# Tuning a Nanobody Against Ribosomal Protein uL24

Our target is bacterial uL24, a protein of the large ribosomal subunit. The site is a stretch of strands and adjoining loops that offers a nanobody leucines, tyrosines, charged side chains and exposed backbone. Every structure here is computed, and every verdict on binding comes from assessing those modelled interfaces rather than from measurement.

The target sequence: MKLHKNDTIKVLSGDDKGRTGKVTRLYPKENKVLVDGLNTYKKHLKNQSDQDSGGVVTLSRPLHVSKLQLICPQCHKPTRVTYSGTGSSKVRLCSKCHKPLTITTPKKTKK

The starting nanobody: EVQLVESGGGLVQPGGSLTLSCAASGSSFSSYFMAWYRQAPGKKRELVAGIDIYGSTGYMDSVKGRFTISRDNAKNSVYLQMNSLRAEDTAVYYCAAQDASSNEFSYWGQGTLVTVSS

Predicted structure:
């Protein structure tokens, strides 16, 4: 799957066209990703009894990757994925600036 | 039929953190919308947070930015990470499961008490 968790994407079509967001979960078998705040719907939770307060939460449904374009974290432009290396050492590169699309930083111990 | 068991409640200082767990048994856990509710003494049981089958999360305004709901379908478990706890978060916390075709929660745990007090 070309997109990875924490990638920034731009939506190309549909109700969210032109919006951007960060990928939080991948669904490789379906070629979809979850992006918080995009492709949203409201879930209405009814009262079961007088003892319950009902509520509405806003949730996101996964988006098909064909509707999305990756934003390079280095040059900040919409880009396509190219690859360097093979197998497990394969690295995603920005097609425009040729820098890695995954920014490697010192491992964080928070989170 | 599914059974839900909450754990992880306790006494905590204001500003502290606590993680609640909810274990499900005998269920198609991955097909349920899961939620945490809470009930303070003398009040209605209120929605806190929900997580759908895709892992998308939603929060009531009173807990946004402080609480994080998550699920692990391999362990049939739901979690609630509670940070920056306040006295008003004191309540019995309930895990609940809703079939995807229903607007009502069919299964509830017994609850776990969280007390936020100095």
């Amino acid at each position: 799957m070309k997109l990875h968790k924490n990638d920034t994407i731009k939506v190309l079509s549909g109700d969210d066209k032109g919006r951007t967001g960060k990928v939080t979960r991948l669904y490789p078998k379906e070629n979809k990703v979850l992006v918080d705040g995009l492709n949203t719907y409201k879930k209405h939770l009814k009262n079961q009894s007088d003892q319950d307060s009902g509520g509405v939460v806003t949730l996101s449904r996964p988006l098909h990757v064909s509707k999305l374009q990756l934003i390079c974290p280095q040059c900040h432009k919409p880009t396509r994925v190219t690859y360097s290396g093979t197998g497990s050492s394969k690295v995603r590169l920005c097609s425009k600036c040729h820098k890695p699309l995954t920014i490697t930083t010192p491992k964080k111990t928070k989170k | 039929e599914v059974q839900l068991v909450e754990s992880g409640g306790g006494l905590v200082q204001p500003g502290g953190s606590l993680t609640l767990s909810c274990a499900a048994s005998g269920s198609s856990f991955s097909s349920y919308f899961m939620a945490w509710y809470r009930q303070a003494p003398g009040k209605k049981r209120e929605l806190v947070a929900g997580i759908d089958i895709y892992g998308s999360t939603g929060y009531m305004d009173s807990v946004k930015g402080r609480f994080t709901i998550s699920r692990d379908n391999a362990k049939n478990s739901v979690y609630l990470q509670m940070n920056s706890l306040r006295a008003e978060d004191t309540a019995v916390y309930y895990c609940a499961a809703q079939d995807a075709s229903s607007n009502e929660f069919s299964y509830w745990g017994q609850g776990t008490l969280v007390t936020v007090s100095s």

Residues are numbered sequentially along each chain, without an antibody numbering scheme. Each step edits the best design so far, which we call the parent.

## 1. D52V

Binder D52, in CDR2, hydrogen-bonds to target Y41. Does D52V leave the predicted affinity intact?

No, predicted affinity drops sharply, and we keep the parent. The variant cannot be placed reliably on the target, so we have no new contacts to inspect. Valine is branched and its side chain cannot hydrogen-bond, which suggests that this spot needs a compact polar group.

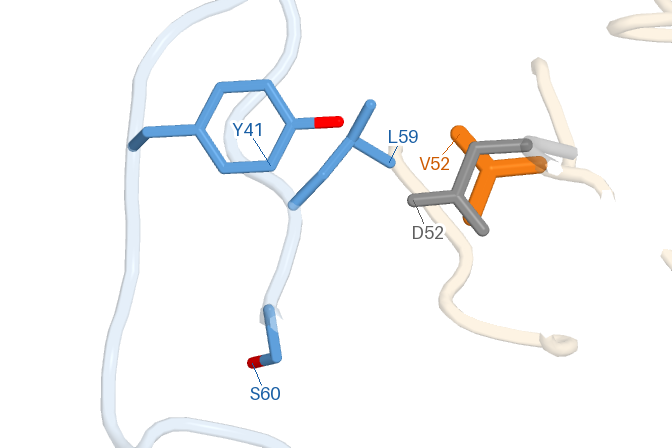
The D52V edit, with the old side chain in gray, the new one in orange, and target Y41, L59 and S60 in blue. Throughout, dashed lines are the polar contacts of just the one model drawn; the discussion ignores those that don't recur across predictions.

## 2. G55V

Binder G55, also in CDR2, only grazes target R25, Y27 and L34. After G55V, does predicted binding go down?

No, it goes up in the model, and G55V is carried forward. The valine rests against target R25. Arginine has a hydrocarbon stretch beneath its charged tip, and valine probably makes use of a surface that glycine could hardly reach.

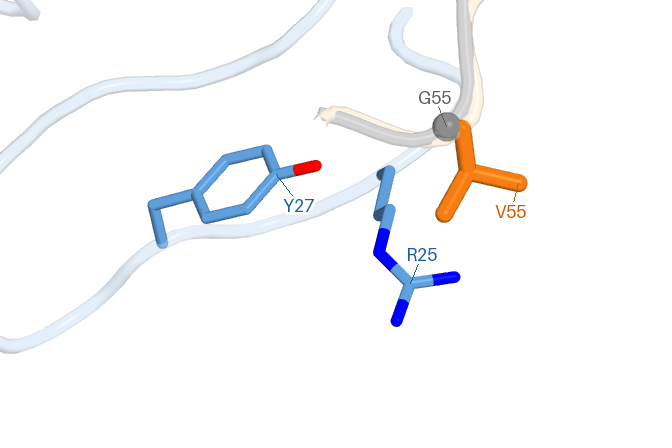
The G55V edit beside target R25 and Y27.

## 3. F105N

In CDR3, binder F105 lies against target L45 while its backbone hydrogen-bonds to target Q48. Can you tell whether F105N damages the interface?

No, the prediction is that it benefits binding, so it joins the parent. The asparagine keeps the backbone bond and gives up the packing on target L45. The contacts alone do not explain the gain; perhaps the bulky ring is awkward to accommodate here.

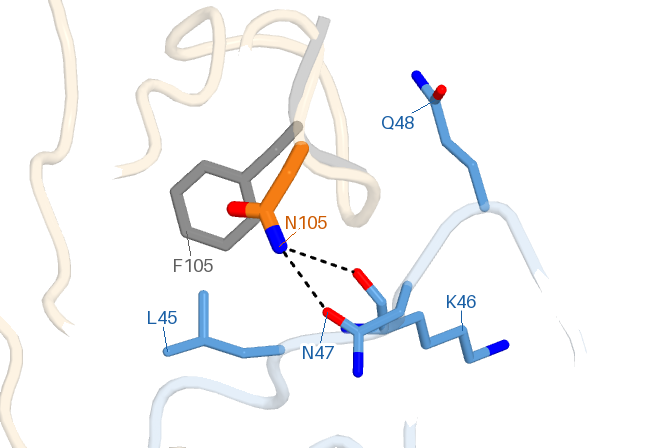
The F105N edit with target L45, K46, N47 and Q48.

## 4. S56G

Binder S56, in CDR2, nestles against target L34, L59 and S60 and hydrogen-bonds to the backbone of that serine. Would the S56G variant outcompete the parent?

No, it is predicted to lose by a wide margin, and we set it aside. Glycine only brushes target L59 and S60. Binder L47, D52 and Y54 gain packing on target V57, Y41 and R61 respectively, while binder Y54 stops packing on target Y27. Those gains apparently cannot replace the serine's snug fit and hydrogen bond.

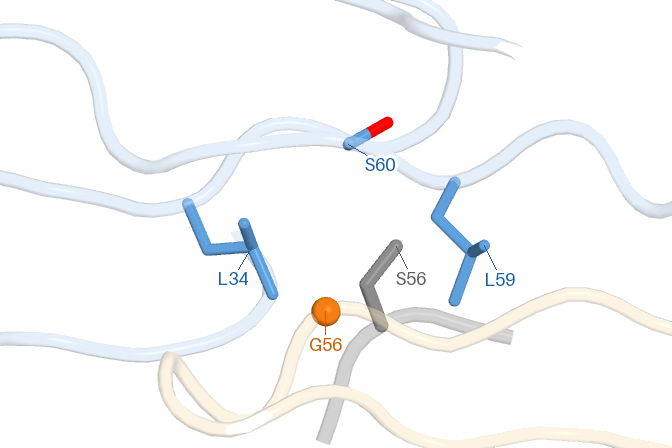
The S56G edit near target L34, L59 and S60.

## 5. S56E

The same serine, with its packing and its bond to the backbone of target S60, now becomes glutamate. How would you rate S56E: better, worse or a tie?

Far worse, by prediction, and the parent stands. No dependable bound arrangement emerges. Glutamate is longer, and its charged side chain cannot donate a hydrogen bond as a hydroxyl can, so both size and chemistry may count against it.

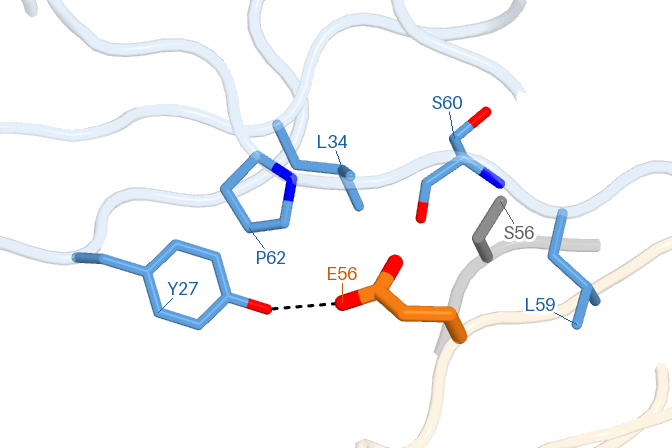
The S56E edit among target Y27, L34, L59, S60 and P62.

## 6. N105A

Binder N105 hydrogen-bonds to target Q48 through its own backbone. Is the expected affinity preserved after N105A?

Yes, expected affinity is about the same, so the parent keeps its asparagine. Alanine makes the same backbone bond, although binder Q98 loses its bond to target K43. This suggests that step 3 owes more to removing phenylalanine than to anything special about asparagine.

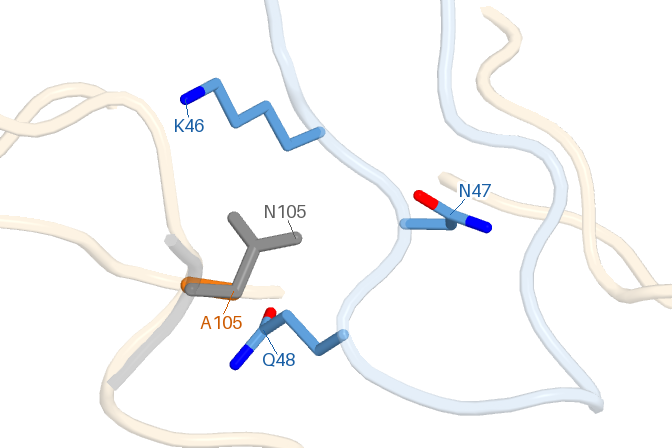
The N105A edit alongside target K46, N47 and Q48.

## 7. S56W

Return to binder S56, tucked against target L34, L59 and S60. With S56W, does modelled binding fall?

Yes, it falls steeply in the model, and serine stays. The variant has no trustworthy placement, plausibly because the indole ring is too large for the space. With glycine, glutamate and tryptophan all faring badly, the position seems to need both small size and a hydroxyl.

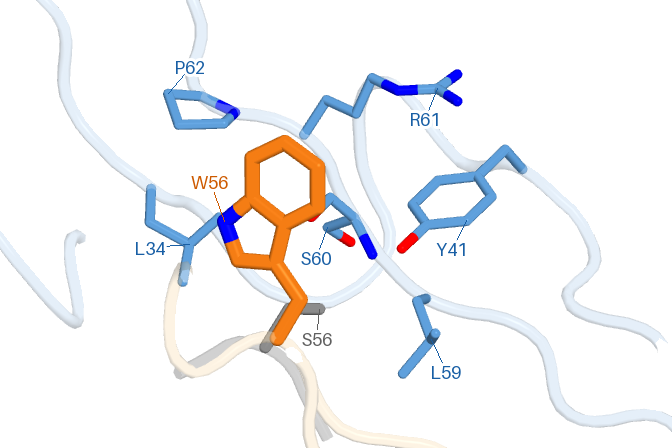
The S56W variant laid onto the parent's pose, with target L34, Y41, L59, S60, R61 and P62.

## 8. G58K

Binder G58, in CDR2, makes only glancing contact with the target strand at V57, T58 and L59. Would you say G58K harms the interface?

Yes, predicted binding suffers greatly, and the edit is dropped. The modelling gives no convincing complex. A glycine with little contact need not mark an empty pocket: its lack of a side chain may be what lets the two proteins come close.

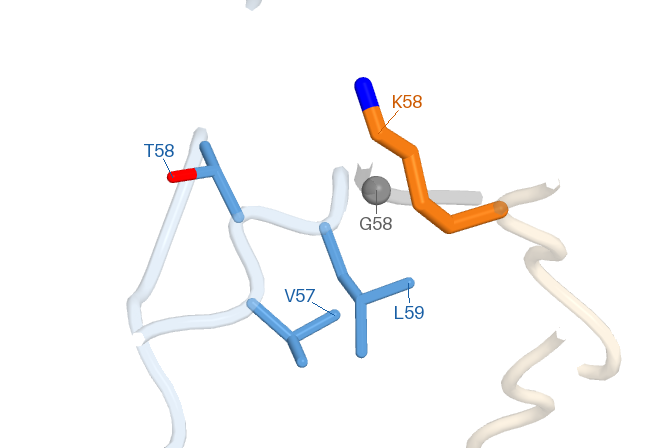
The G58K edit opposite target V57, T58 and L59.

## 9. T57Y

Next door, binder T57 lightly touches target T58 and L59. Would T57Y beat the parent in a contest for the target?

No, it is expected to lose heavily, so threonine remains. Yet the tyrosine hydrogen-bonds to target T24 and leans on target L34. Binder E104 also gains packing on target K46, and binder W108 a bond to target Q48, while binder S56 loses its packing on target L59. These contacts do not account for so large a setback, a reminder that more contacts need not mean a better design.

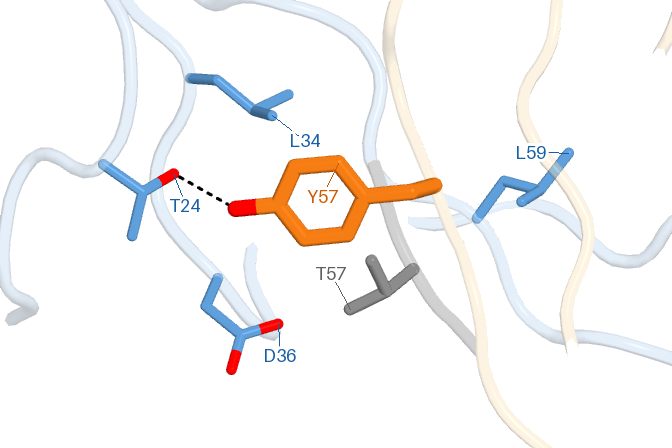
The T57Y edit with target T24, L34, D36 and L59.

## 10. Q98L

Binder Q98, in CDR3, hydrogen-bonds to target K43. Is Q98L better, worse or a tie?

A predicted tie, which leaves the parent in place. Leucine settles against target L45 instead. Elsewhere, binder D52 gains packing on target L59, and binder N105 loses its backbone bond to target Q48. The added packing may roughly pay for the lost hydrogen bonds.

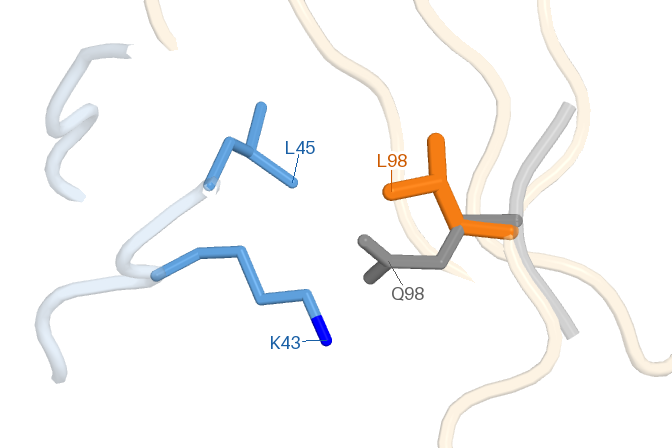
The Q98L edit next to target K43 and L45.

## 11. D52N

Binder D52 still hydrogen-bonds to target Y41, and D52N swaps its carboxylate for an amide. Is computed affinity left unchanged?

No, computed affinity actually increases, and D52N enters the parent. Asparagine keeps the bond to target Y41 and adds one to the backbone of target S60. Binder Y54 gains packing on target R61, while binder S56 loses it on target L59. The likely reason for the gain is that asparagine has nearly the shape of aspartate but can also donate a hydrogen bond.

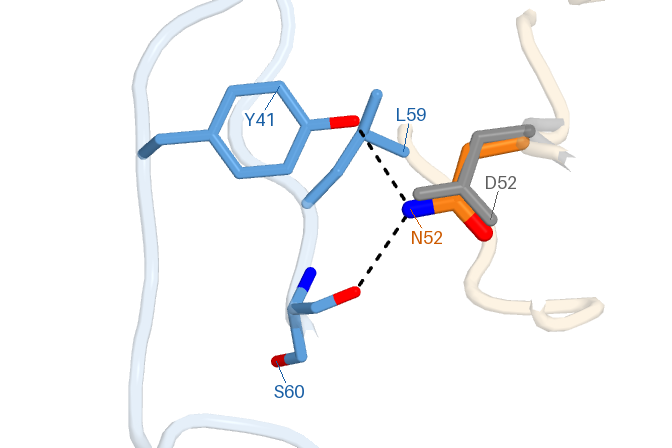
The D52N edit facing target Y41, L59 and S60.

## 12. G58H

Binder G58 continues to skim target V57, T58 and L59. Does G58H lower predicted binding?

Yes, predicted binding goes down, and we keep glycine. Histidine does pack against target V57, but the binder's framework loses contacts: its K44 no longer packs on target D52, nor its L47 and M60 on target G55. As with lysine, added bulk may wedge the surfaces apart, though the cost here is smaller.

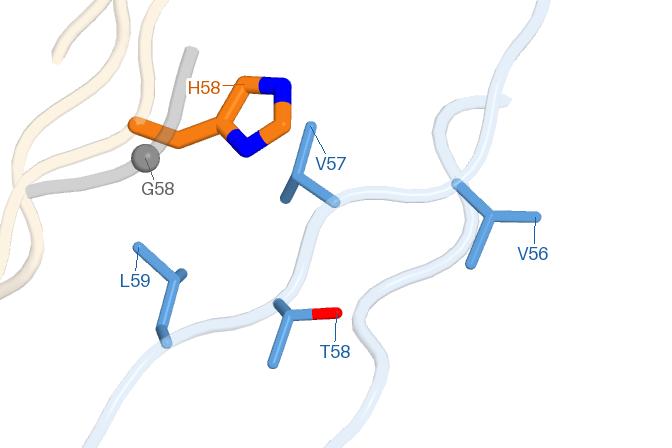
The G58H edit beside target V56, V57, T58 and L59.

## 13. S102T

In CDR3, the backbone of binder S102 hydrogen-bonds to target K43. Do you think S102T weakens the interface?

No, binding is predicted to hold about level, and the parent is retained. Threonine has no consistent contact with the target. Meanwhile, binder Y37 replaces binder L47 in packing on target L45, and the backbones of binder R45 and L47 bond to that of target G54. These framework gains may offset the local loss.

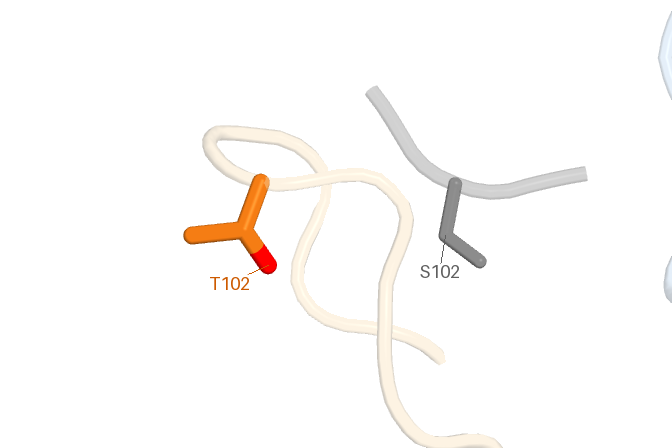
The S102T edit, with the parent laid onto the new pose and no target residue near enough to draw.

## 14. N103Y

Binder N103, in CDR3, is only faintly in touch with target K43, H44, L45 and K46. Would the N103Y variant outcompete the parent?

Plausibly not; they look evenly matched in the prediction, and asparagine stays. The tyrosine's backbone bonds to the backbone of target K46. Its ring finds no steady partner, which may be why the larger side chain brings no advantage.

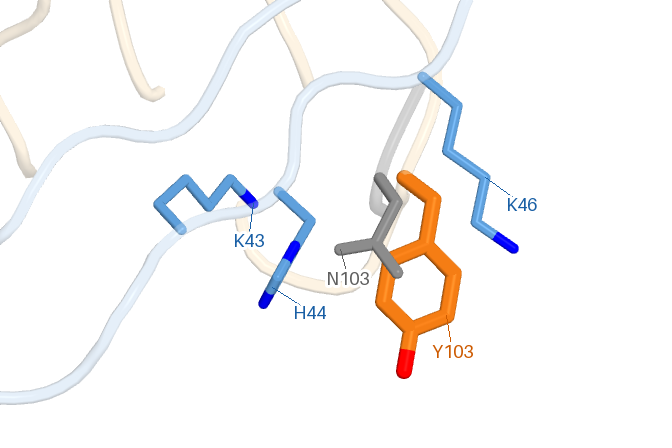
The N103Y edit near target K43, H44 and K46.

## 15. S102I

Consider binder S102 again, with its backbone bond to target K43. Where would you place S102I: better, worse or tied?

Tied, as computed, so the parent is unchanged. Isoleucine makes no lasting target contact. Binder Y37 packs on target L45 and bonds to its backbone, binder L47 loses its packing there, and binder R45 pairs backbones with target G54. As with threonine, a shift in framework contacts seems to compensate.

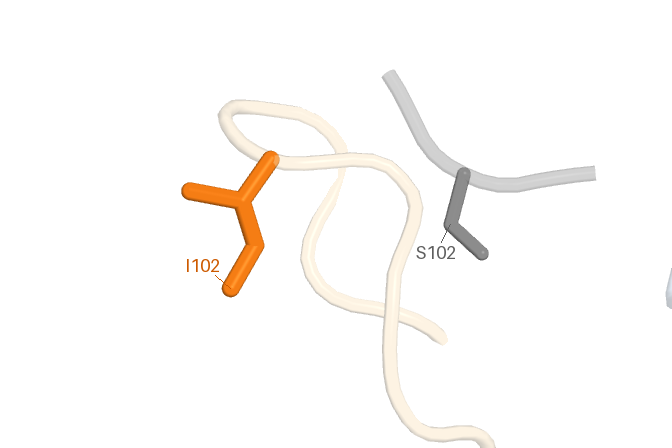
The S102I edit, with the parent superimposed on the new pose and no target residue within drawing range.

## 16. N52H

Binder N52 hydrogen-bonds to both target Y41 and the backbone of target S60. Does predicted affinity survive N52H intact?

No, predicted affinity drops a long way, and asparagine is kept. The variant cannot be docked with any confidence. Histidine can form hydrogen bonds, so polarity alone appears insufficient; its ring is probably too large or presents its polar atoms at unsuitable angles.

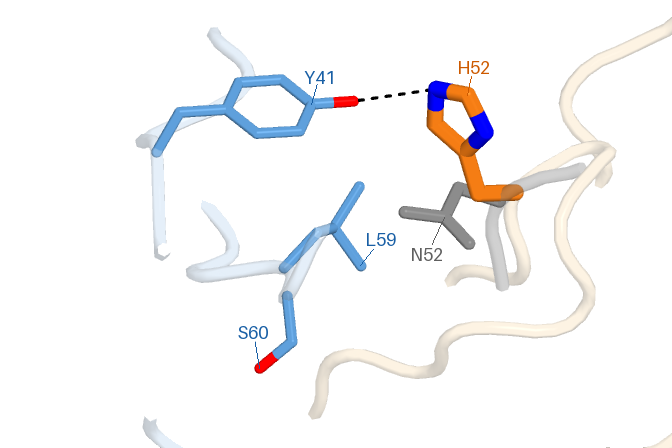
The N52H edit with target Y41, L59 and S60.

## What this target wants

The best design carries G55V, F105N and D52N. It is predicted to bind far better than the starting nanobody, with moderate confidence in the modelled interface.

Its sequence: EVQLVESGGGLVQPGGSLTLSCAASGSSFSSYFMAWYRQAPGKKRELVAGINIYVSTGYMDSVKGRFTISRDNAKNSVYLQMNSLRAEDTAVYYCAAQDASSNENSYWGQGTLVTVSS

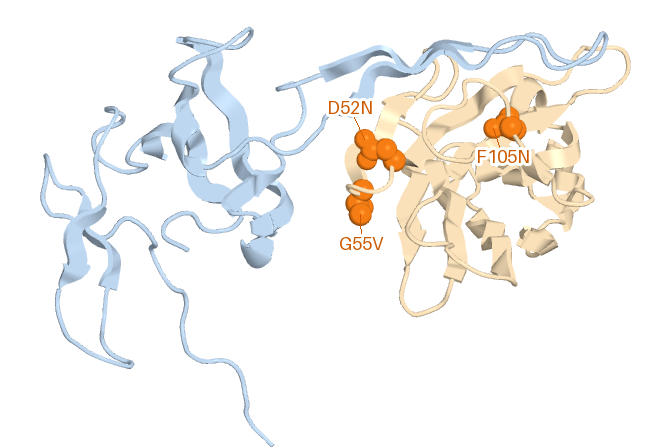
The whole final complex, with the target in pale blue, the binder in pale orange and the side chains changed by D52N, G55V and F105N as orange spheres.

The predictions are most demanding in CDR2. They favor a compact amide at binder position 52, linking target Y41 and the backbone of target S60, and serine at 56, bonded to that same backbone. They also favor a modest hydrophobic side chain at 55 against target R25, next to binder Y54, which lies on target Y27, R61 and P62.

Several unedited residues carry much of the remaining modelled interface. The aromatic binder F33 covers target K43, L45 and L59, and binder L47 meets target L45 and G55. Binder K44 and R45 hold the target loop from Q51 to S53, with the arginine supplying backbone bonds and a salt bridge to target D52.

CDR3 looks more forgiving, perhaps because several of its contacts use backbone. The edits tried at binder positions 98, 102 and 103 change little, while 105 appears to prefer a small residue to phenylalanine.

What should you avoid? The predictions argue against valine or histidine at binder position 52, shrinking or enlarging the serine at 56, tyrosine in place of the threonine at 57, and bulky replacements for the glycine at 58.